# Shaping a nanobody interface against a GNAT acetyltransferase

The target was a GNAT family acetyltransferase from Paenibacillaceae, possibly a single domain of it. The site lay mainly on β-strands and their connecting loops, where charged side chains mixed with aromatic and aliphatic ones.

Target sequence: MSWDVIYDKEKPCPCGVGTYREVYEMDDWNRTRENVTMSCLDCREKYVKKWFYKPDGEEYWRWVLKEVK

Starting nanobody: QVQLVESGGGSVQAGGSLRLSCAASGNTFNLYKMGWFRQAPGKEREGVAALRVDYGNTYYADSVKGRFTVSLDNAKNTVYLQMNSLKPEDTALYYCAAVQIIYDYHLDERIVYFYWGQGTQVTVSA

This is the structural model for those sequences.
């Protein structure tokens, strides 16, 4: 049993100064997992990953500002 | 869109052999992986064998290693499962599965599609 990397990209973070890394993996039996790492320290403090769902059941995520008291 | 059609299922005595086929048709561009799953009554579906289309790497469930062989005819987009030394516990509905990955480097995105065949029954008598 092993996990193959099928997508590995560094992308601009929300503030545009740094990056985050998105890694998508698949095992022998088509199970999947995603690992998203925010390297920009400022964005790590300010943003969280949030999942959204389209009417057809398709899912996606975005960086969303953390709620402030 | 990819269509998968299985064939080759049937009934056989324990110790016998069967060869399953799965033909892929339609937009088979960027097929990443093809393979076989099975589901017996009252059990969860399990992986049996899989093959990476690009490199030809193969993977097997422990229960079928040494008895089953997965192979691919790239020219026909057809994957095979040769099943030897069949046992009653191999009785199940066998499904072909395929994975297609479309990369869009301009949008820095990927889309993963999973396809399943209708299944073909394999019955192994004691």
């Amino acid at each position: 049993m092993s996990w193959d990397v099928i997508y590995d990209k560094e992308k601009p973070c929300p503030c545009g100064v740094g990056t985050y890394r998105e890694v998508y993996e698949m095992d022998d039996w088509n199970r999947t997992r995603e690992n998203v790492t925010m390297s920009c320290l400022d964005c790590r403090e300010k943003y969280v990953k949030k999942w959204f769902y389209k009417p057809d059941g398709e899912e996606y995520w975005r960086w969303v500002l953390k709620e402030v008291k | 869109q990819v269509q998968l059609v299985e064939s080759g299922g049937g009934s056989v005595q324990a110790g016998g052999s069967l060869r399953l086929s799965c033909a892929a048709s339609g937009n088979t561009f960027n097929l990443y992986k093809m393979g076989w799953f099975r589901q017996a009554p009252g059990k969860e579906r399990e992986g049996v064998a899989a093959l990476r289309v690009d490199y030809g790497n193969t993977y097997y469930a422990d229960s079928v290693k040494g008895r089953f062989t997965v192979s691919l005819d790239n020219a026909k987009n057809t994957v095979y499962l040769q099943m030897n030394s069949l046992k009653p516990e191999d009785t199940a509905l066998y499904y072909c599965a395929a994975v297609q990955i479309i990369y869009d480097y301009h949008l820095d995105e990927r889309i993963v599609y999973f396809y399943w065949g209708q299944g073909t029954q394999v019955t192994v008598s004691a």

Every verdict on binding came from a prediction, and the structures too were computed rather than measured. Residues are numbered sequentially along each chain, not by an antibody scheme. Each design was made from, and compared with, the best so far, called the current lead.

## The Asp28 loop and the strand face

The first design carried F29S + Y59S + R110P. Binder Phe29 in CDR1 had no stable contact, Tyr59 in CDR2 rested against target Asp28, and Arg110 in CDR3 lay on target Tyr7 and Tyr24 while pairing with Glu22. The modelled interface improved, and this became the current lead. Ser59 added a hydrogen bond to target Asp28, Pro110 kept only Tyr7, and Ser29 stayed uninvolved. A short hydroxyl side chain may have suited the carboxylate, although no replacement could be credited alone.

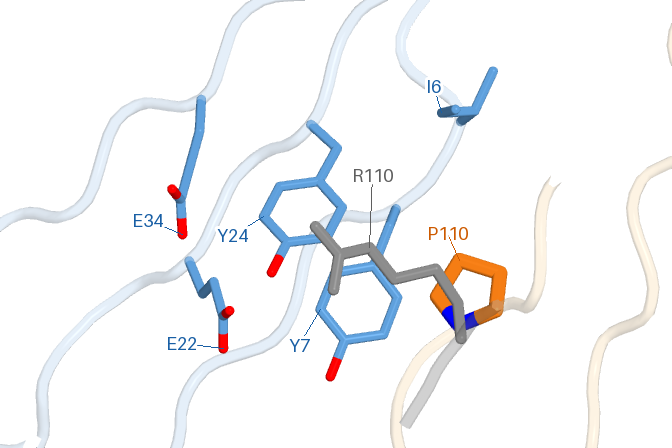
R110P is shown near target Tyr7, Glu22 and Tyr24, with the old side chain gray, the new one orange and target residues blue. Only one of the repeated predictions is pictured each time, with dashes for its possible hydrogen bonds; only those that persist from model to model count as bonds in the text.

In Y32E + R52K + P110S, the replacements fell on binder Tyr32, which hydrogen-bonded to target Asp4 and touched Ile6; Arg52, which formed a salt bridge with Asp4; and Pro110, which lay against target Tyr7. The modelled interface deteriorated sharply, leaving no reliable binding geometry. Repulsion between the new glutamate and Asp4 was one plausible cause.

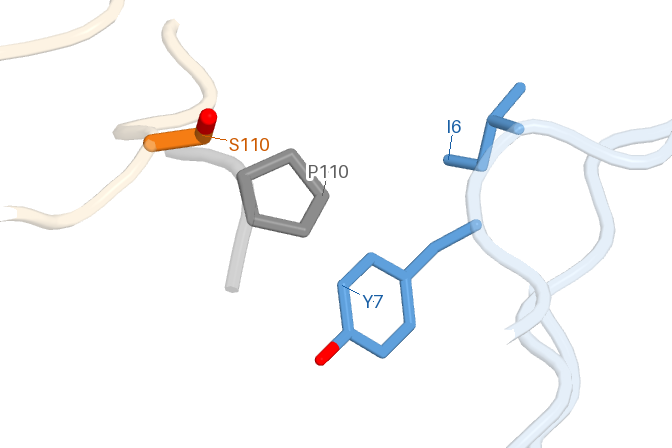
P110S is overlaid on the earlier design's pose beside target Ile6 and Tyr7.

Y32G + D108S + F114T altered the same tyrosine, along with binder Asp108, whose backbone bonded to target Tyr7, and Phe114, which covered target Met26 and Asn30. Again the modelled interface deteriorated greatly, and the nanobody could not be placed with confidence. Removing two aromatic rings probably sacrificed much of the packing surface.

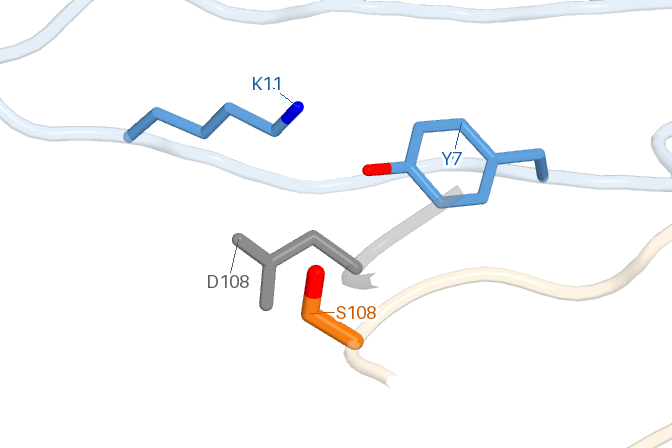
D108S is laid onto the earlier pose near target Tyr7 and Lys11.

V99F + D108S combined that serine replacement with one at binder Val99, which touched target Met26. A severe deterioration of the modelled interface followed, with no dependable pose to inspect. Phenylalanine may have been too bulky, but D108S, shared with the previous design, could also have been responsible.

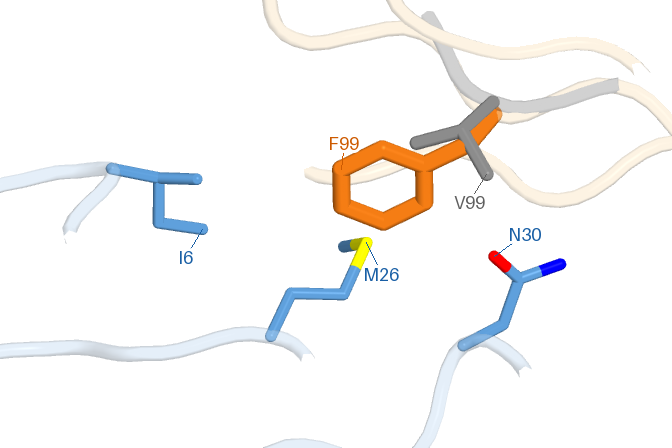
V99F is superimposed on the earlier pose among target Ile6, Met26 and Asn30.

## Around target Glu22 and Lys11

Next came D54R + E109R. Binder Asp54 had no lasting contact, while Glu109 lay on target Tyr7, paired with Lys11 and sat near the similarly charged Glu22. The modelled interface improved, and both replacements were carried forward. Arg109 kept the Tyr7 contact and formed a salt bridge with Glu22. Elsewhere, binder Arg52 gained a bridge to target Asp28, and the Asp108 backbone bonded to target Lys11. Because Arg54 found no steady partner, turning repulsion into attraction at position 109 was the likelier explanation.

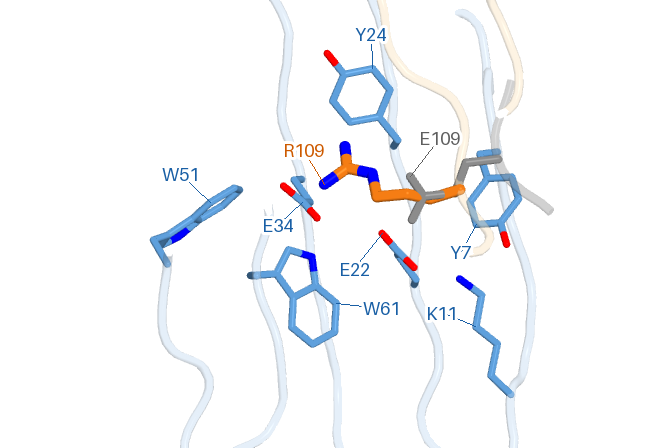
E109R appears with target residues including Tyr7, Lys11, Glu22 and Tyr24.

## The Met26 to Asn30 segment and its neighbours

Y32N + F114Y changed the binder rings that met target Asp4 and Ile6, and Met26 and Asn30, respectively. Relative to the current lead, the modelled interface deteriorated. Asn32 made no consistent contact, and Tyr114 bonded to the backbone of target Asn30 but left Met26. The new hydrogen bond apparently did not repay the lost contacts.

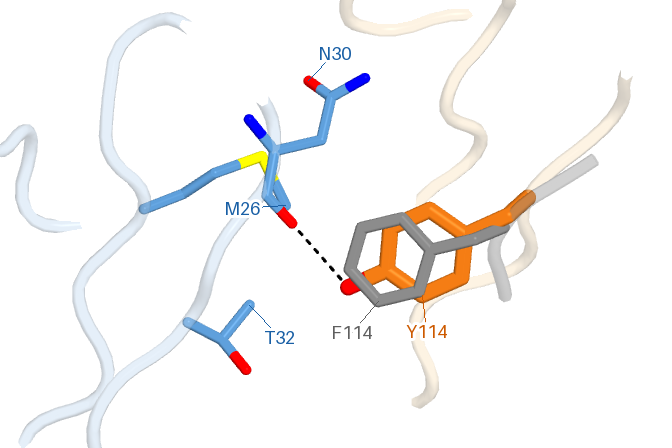
F114Y is drawn beside target Met26, Asn30 and Thr32.

Of the binder residues altered in Y55R + S59Y + Y113L, only Ser59 had a steady partner, target Asp28. The modelled interface deteriorated here too. Tyr59 still touched Asp28, but the hydrogen bond disappeared, as did the bridge from binder Arg52 to that aspartate. This supported a preference for serine, although the other replacements may have contributed.

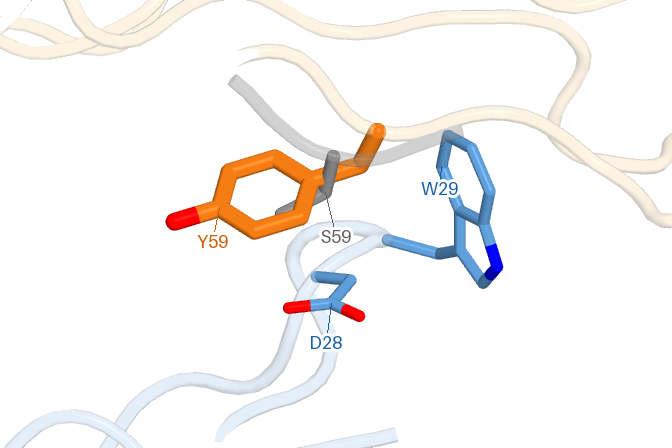
S59Y is shown against target Asp28 and Trp29.

R52H + V112I replaced binder Arg52, which paired with target Asp4 and Asp28, and Val112, which touched target Tyr24. The modelled interface held about level, and the current lead was retained. His52 hydrogen-bonded to Asp4, Ile112 reached target Ile6 and Met26, and binder Arg109 and Pro110 picked up Tyr24. These gains may have offset the missing salt bridges.

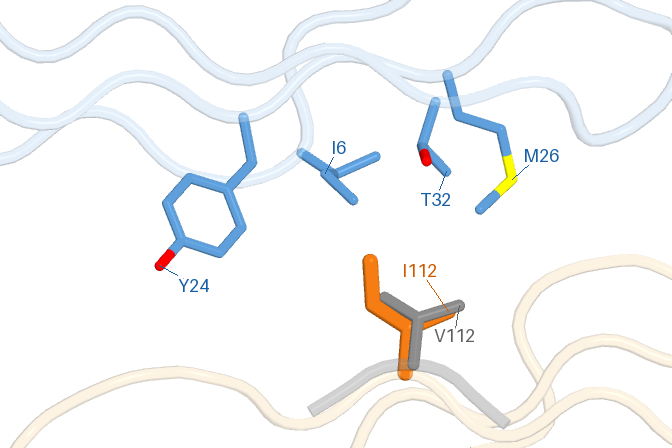
V112I is seen among target Ile6, Tyr24, Met26 and Thr32.

A97L + P110D + F114P involved binder Ala97, which only grazed target Asn30; Pro110, on target Tyr7; and Phe114, over Met26 and Asn30. The result was a deterioration in the modelled interface. Leu97 and Asp110 made only glancing contacts, Pro114 had no stable partner, and binder Ala50 lost target Trp29. Reduced nonpolar packing seemed the likely cost.

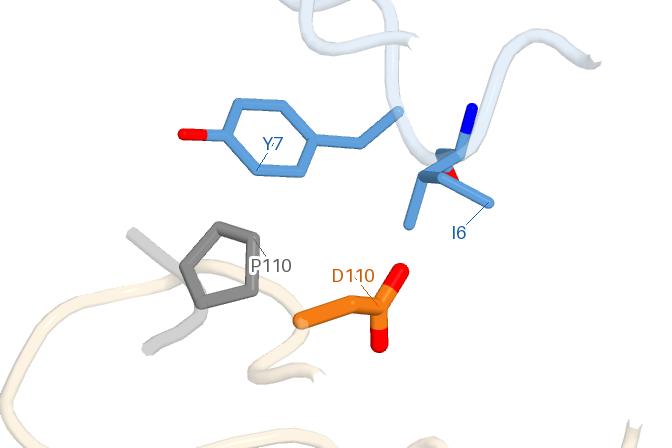
P110D is pictured next to target Ile6 and Tyr7.

## CDR3 along the strands

I101L + Y103F + H106D lay wholly within CDR3. Binder Ile101 touched target Ile6, Tyr103 lay against target Tyr7, and His106 had no regular partner. With these replacements the modelled interface improved, and the design became the current lead. Leu101 kept Ile6 and Phe103 only brushed Tyr7, but Asp106 formed a salt bridge with target Arg62. Neighbouring binder Leu107 also gained contact with Arg62 and a backbone hydrogen bond to target Lys11. The new charge pair may have anchored this stretch of loop, though it was not tested alone.

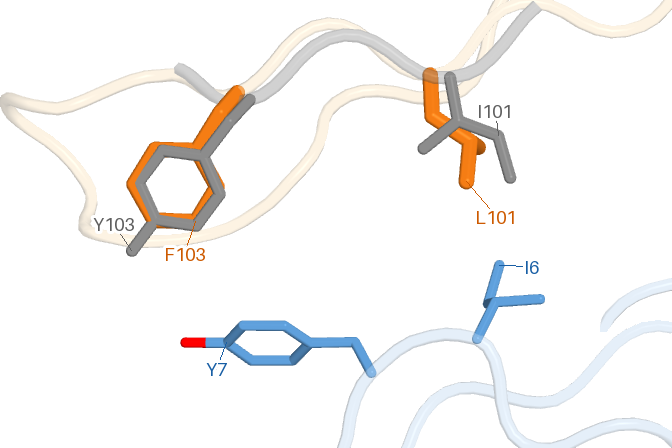
I101L and Y103F are shown with target Ile6 and Tyr7.

## The acidic edge and the Met26 patch

Y32S + S59Y + F103W spanned all three binder loops. Tyr32 now touched only target Ile6, Ser59 bonded to target Asp28, and Phe103 skimmed target Tyr7. The modelled interface deteriorated markedly. Trp103 settled against Tyr7, but Ser32 lost Ile6 and Tyr59 lacked the hydrogen bond. Those losses, both seen in earlier designs, probably outweighed any benefit from the larger ring.

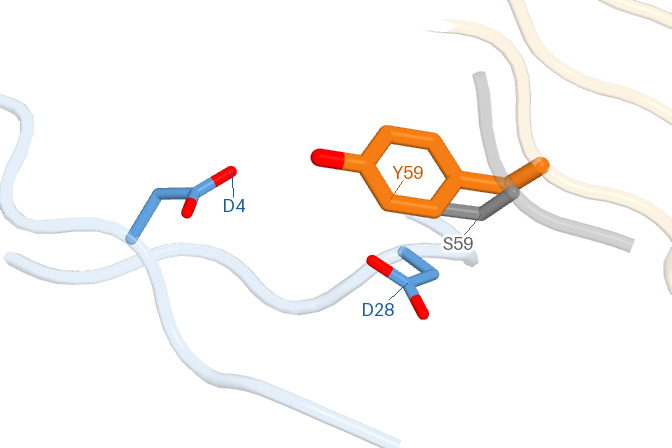
S59Y appears with target Asp4 and Asp28.

R52G + V99D + F114S changed binder Arg52, paired with target Asp4, and Val99 and Phe114, which shared target Met26. There was a large deterioration in the modelled interface. Gly52 and Ser114 made no steady contacts, while Asp99 lay against Met26 and Asn30. Binder Lys33 traded hydrogen bonds for salt bridges to target Asp4 and Asp28. Placing a carboxylate against methionine while removing the adjacent ring was probably costly, since a nonpolar surface cannot replace the water that a charge gives up.

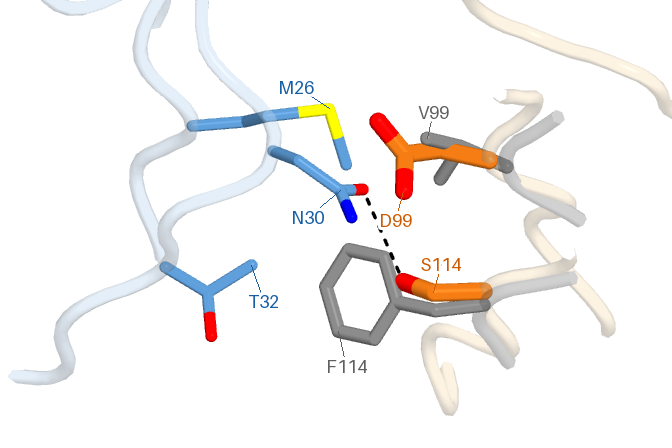
V99D and F114S are drawn near target Met26, Asn30 and Thr32.

## The Asp28 loop and the Tyr60 to Arg62 strand

In S59Y + R109E, binder Ser59 had bonded to target Asp28. Arg109 had lain among target Tyr7, Glu22, Tyr24 and Trp61, pairing with Glu22 and hydrogen-bonding to Tyr24 and the Trp61 backbone. The modelled interface deteriorated steeply, and no trustworthy pose emerged. Both replacements restored starting residues, and the outcome fitted the inference that complementing Glu22 mattered more than avoiding the nearby positive charge of target Lys11.

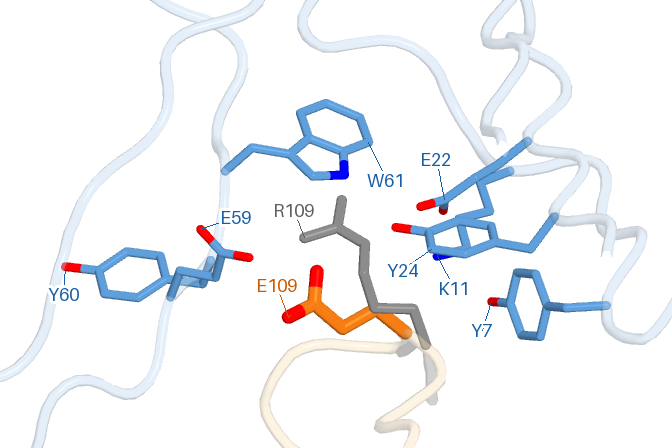
R109E is shown with target residues including Lys11, Glu22, Tyr24 and Trp61.

A50V + L107Y enlarged binder Ala50, which touched target Trp29, and Leu107, which lay on target Tyr60 and Arg62 with its backbone bonded to Lys11. The modelled interface deteriorated. Val50 added contact with target Asp28, while Tyr107 met target Lys54 and Tyr60 but gave up Arg62 and Lys11. Binder Asp106 also lost its salt bridge, suggesting that the larger ring had displaced this part of CDR3.

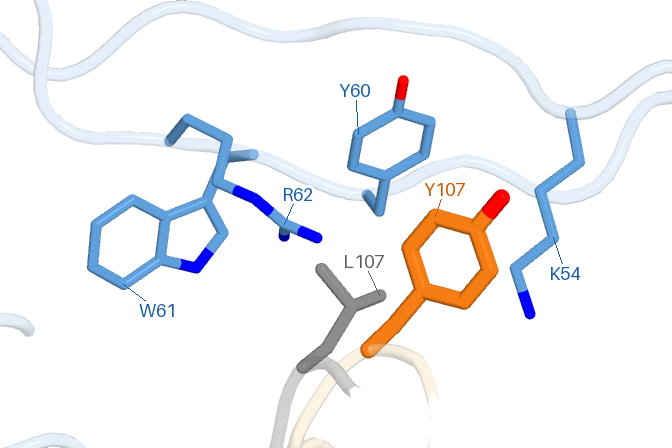
L107Y is set among target Lys54, Tyr60, Trp61 and Arg62.

S59Q + P110D revisited the binder serine on target Asp28 and the proline on target Tyr7. This pairing made the modelled interface deteriorate severely. Gln59 touched Asp28 without a hydrogen bond, Asp110 scarcely reached the target, and binder Asp108 lost its backbone bond to Tyr7. Polarity alone seemed insufficient at 59, and proline may have supplied both packing and a useful backbone restraint at 110.

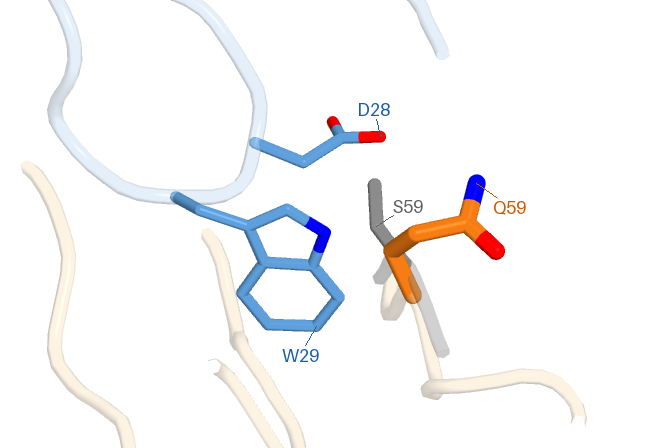
S59Q is pictured beside target Asp28 and Trp29.

## CDR3 between target Met26 and Arg62

Before F103W + D106N + F114I, binder Phe103 grazed target Tyr7, Asp106 paired with target Arg62, and Phe114 covered target Met26 and Asn30. The modelled interface deteriorated in this design. Trp103 again made fuller contact with Tyr7, but Asn106 hardly met Arg62 and Ile114 only brushed Asn30. Binder Leu107 lost target Lys11 and Arg62 as well. Since asparagine resembles aspartate in size, the missing charge probably mattered, as may the missing ring at 114.

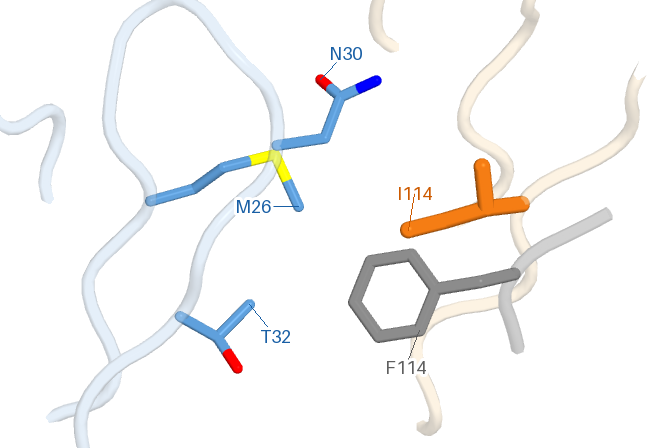
F114I appears near target Met26, Asn30 and Thr32.

D108W + P110A + I111D followed. Binder Asp108 paired with target Lys9 and bonded through its backbone to Tyr7 and Lys11, Pro110 touched Tyr7, and Ile111 rested on target Lys54 and Glu58. Deterioration of the modelled interface was pronounced. Trp108 kept only the Lys11 bond, Ala110 still touched Tyr7, and Asp111 put a negative charge beside Glu58. The bridge from binder Asp106 to target Arg62 also vanished. Lost attraction and new repulsion probably acted together.

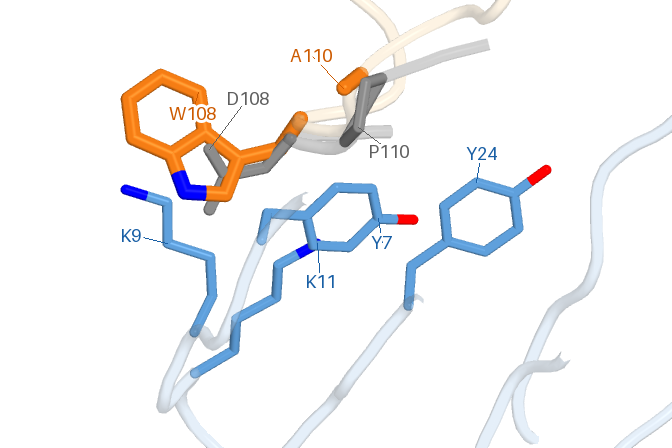
D108W and P110A are drawn with target Tyr7, Lys9, Lys11 and Tyr24.

L101I + D106H + R109H replaced binder Leu101, on target Ile6; Asp106, paired with target Arg62; and Arg109, with its network around target Glu22. The modelled interface deteriorated. Ile101 retained Ile6, but His106 had no stable partner and His109 kept only target Tyr7. Shorter and mostly neutral, histidine presumably could neither match arginine's reach nor supply aspartate's charge.

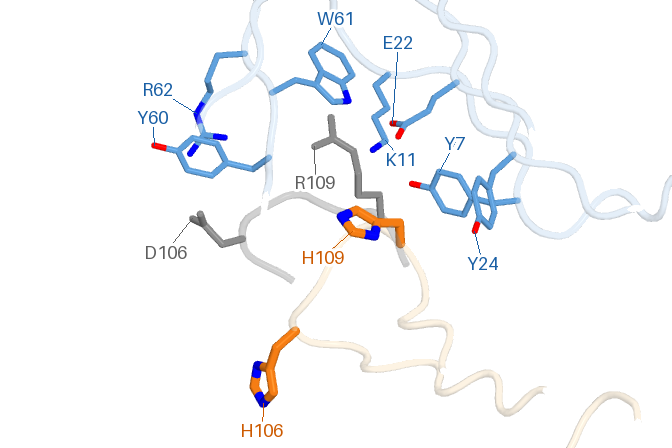
R109H and D106H are shown with target residues including Tyr7, Glu22, Trp61 and Arg62.

## The whole interface

The best design overall carried F29S + D54R + Y59S + I101L + Y103F + H106D + E109R + R110P. Its modelled interface was greatly improved over the start, although the prediction was only moderately confident.

Final nanobody: QVQLVESGGGSVQAGGSLRLSCAASGNTSNLYKMGWFRQAPGKEREGVAALRVRYGNTSYADSVKGRFTVSLDNAKNTVYLQMNSLKPEDTALYYCAAVQLIFDYDLDRPIVYFYWGQGTQVTVSA

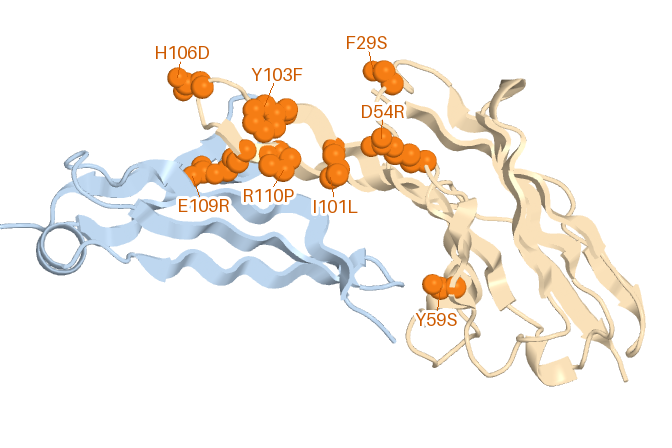
The final complex is shown with the target pale blue, the binder pale orange and side chains that differ from the start as orange spheres.

The predictions favored a CDR3 whose charges complemented the target's strands: binder Asp104 with target Lys54, Asp106 with Arg62, Asp108 with Lys9, and Arg109 with Glu22 and its aromatic neighbours. Between these charges, they favored nonpolar residues at binder Leu107, Pro110 and Ile111.

On the target's nonpolar patch, the preferred arrangement put binder Val99 and Phe114 against Met26, and Tyr32 and an aliphatic residue at 101 against Ile6. At the target's Asp28 loop, binder Ser59 supplied a small hydrogen-bonding group, Lys33 bonded to the backbone, and Phe37 and Ala50 met target Trp29. Binder position 52 reached target Asp4 with either arginine or histidine.

Because replacements always came in groups, these preferences remained inferences. The predictions argued against shrinking binder positions 32 or 114, enlarging 59 or 107, removing the charges at 106, 108 or 109, and placing acidic side chains at 32, 99, 109, 110 or 111.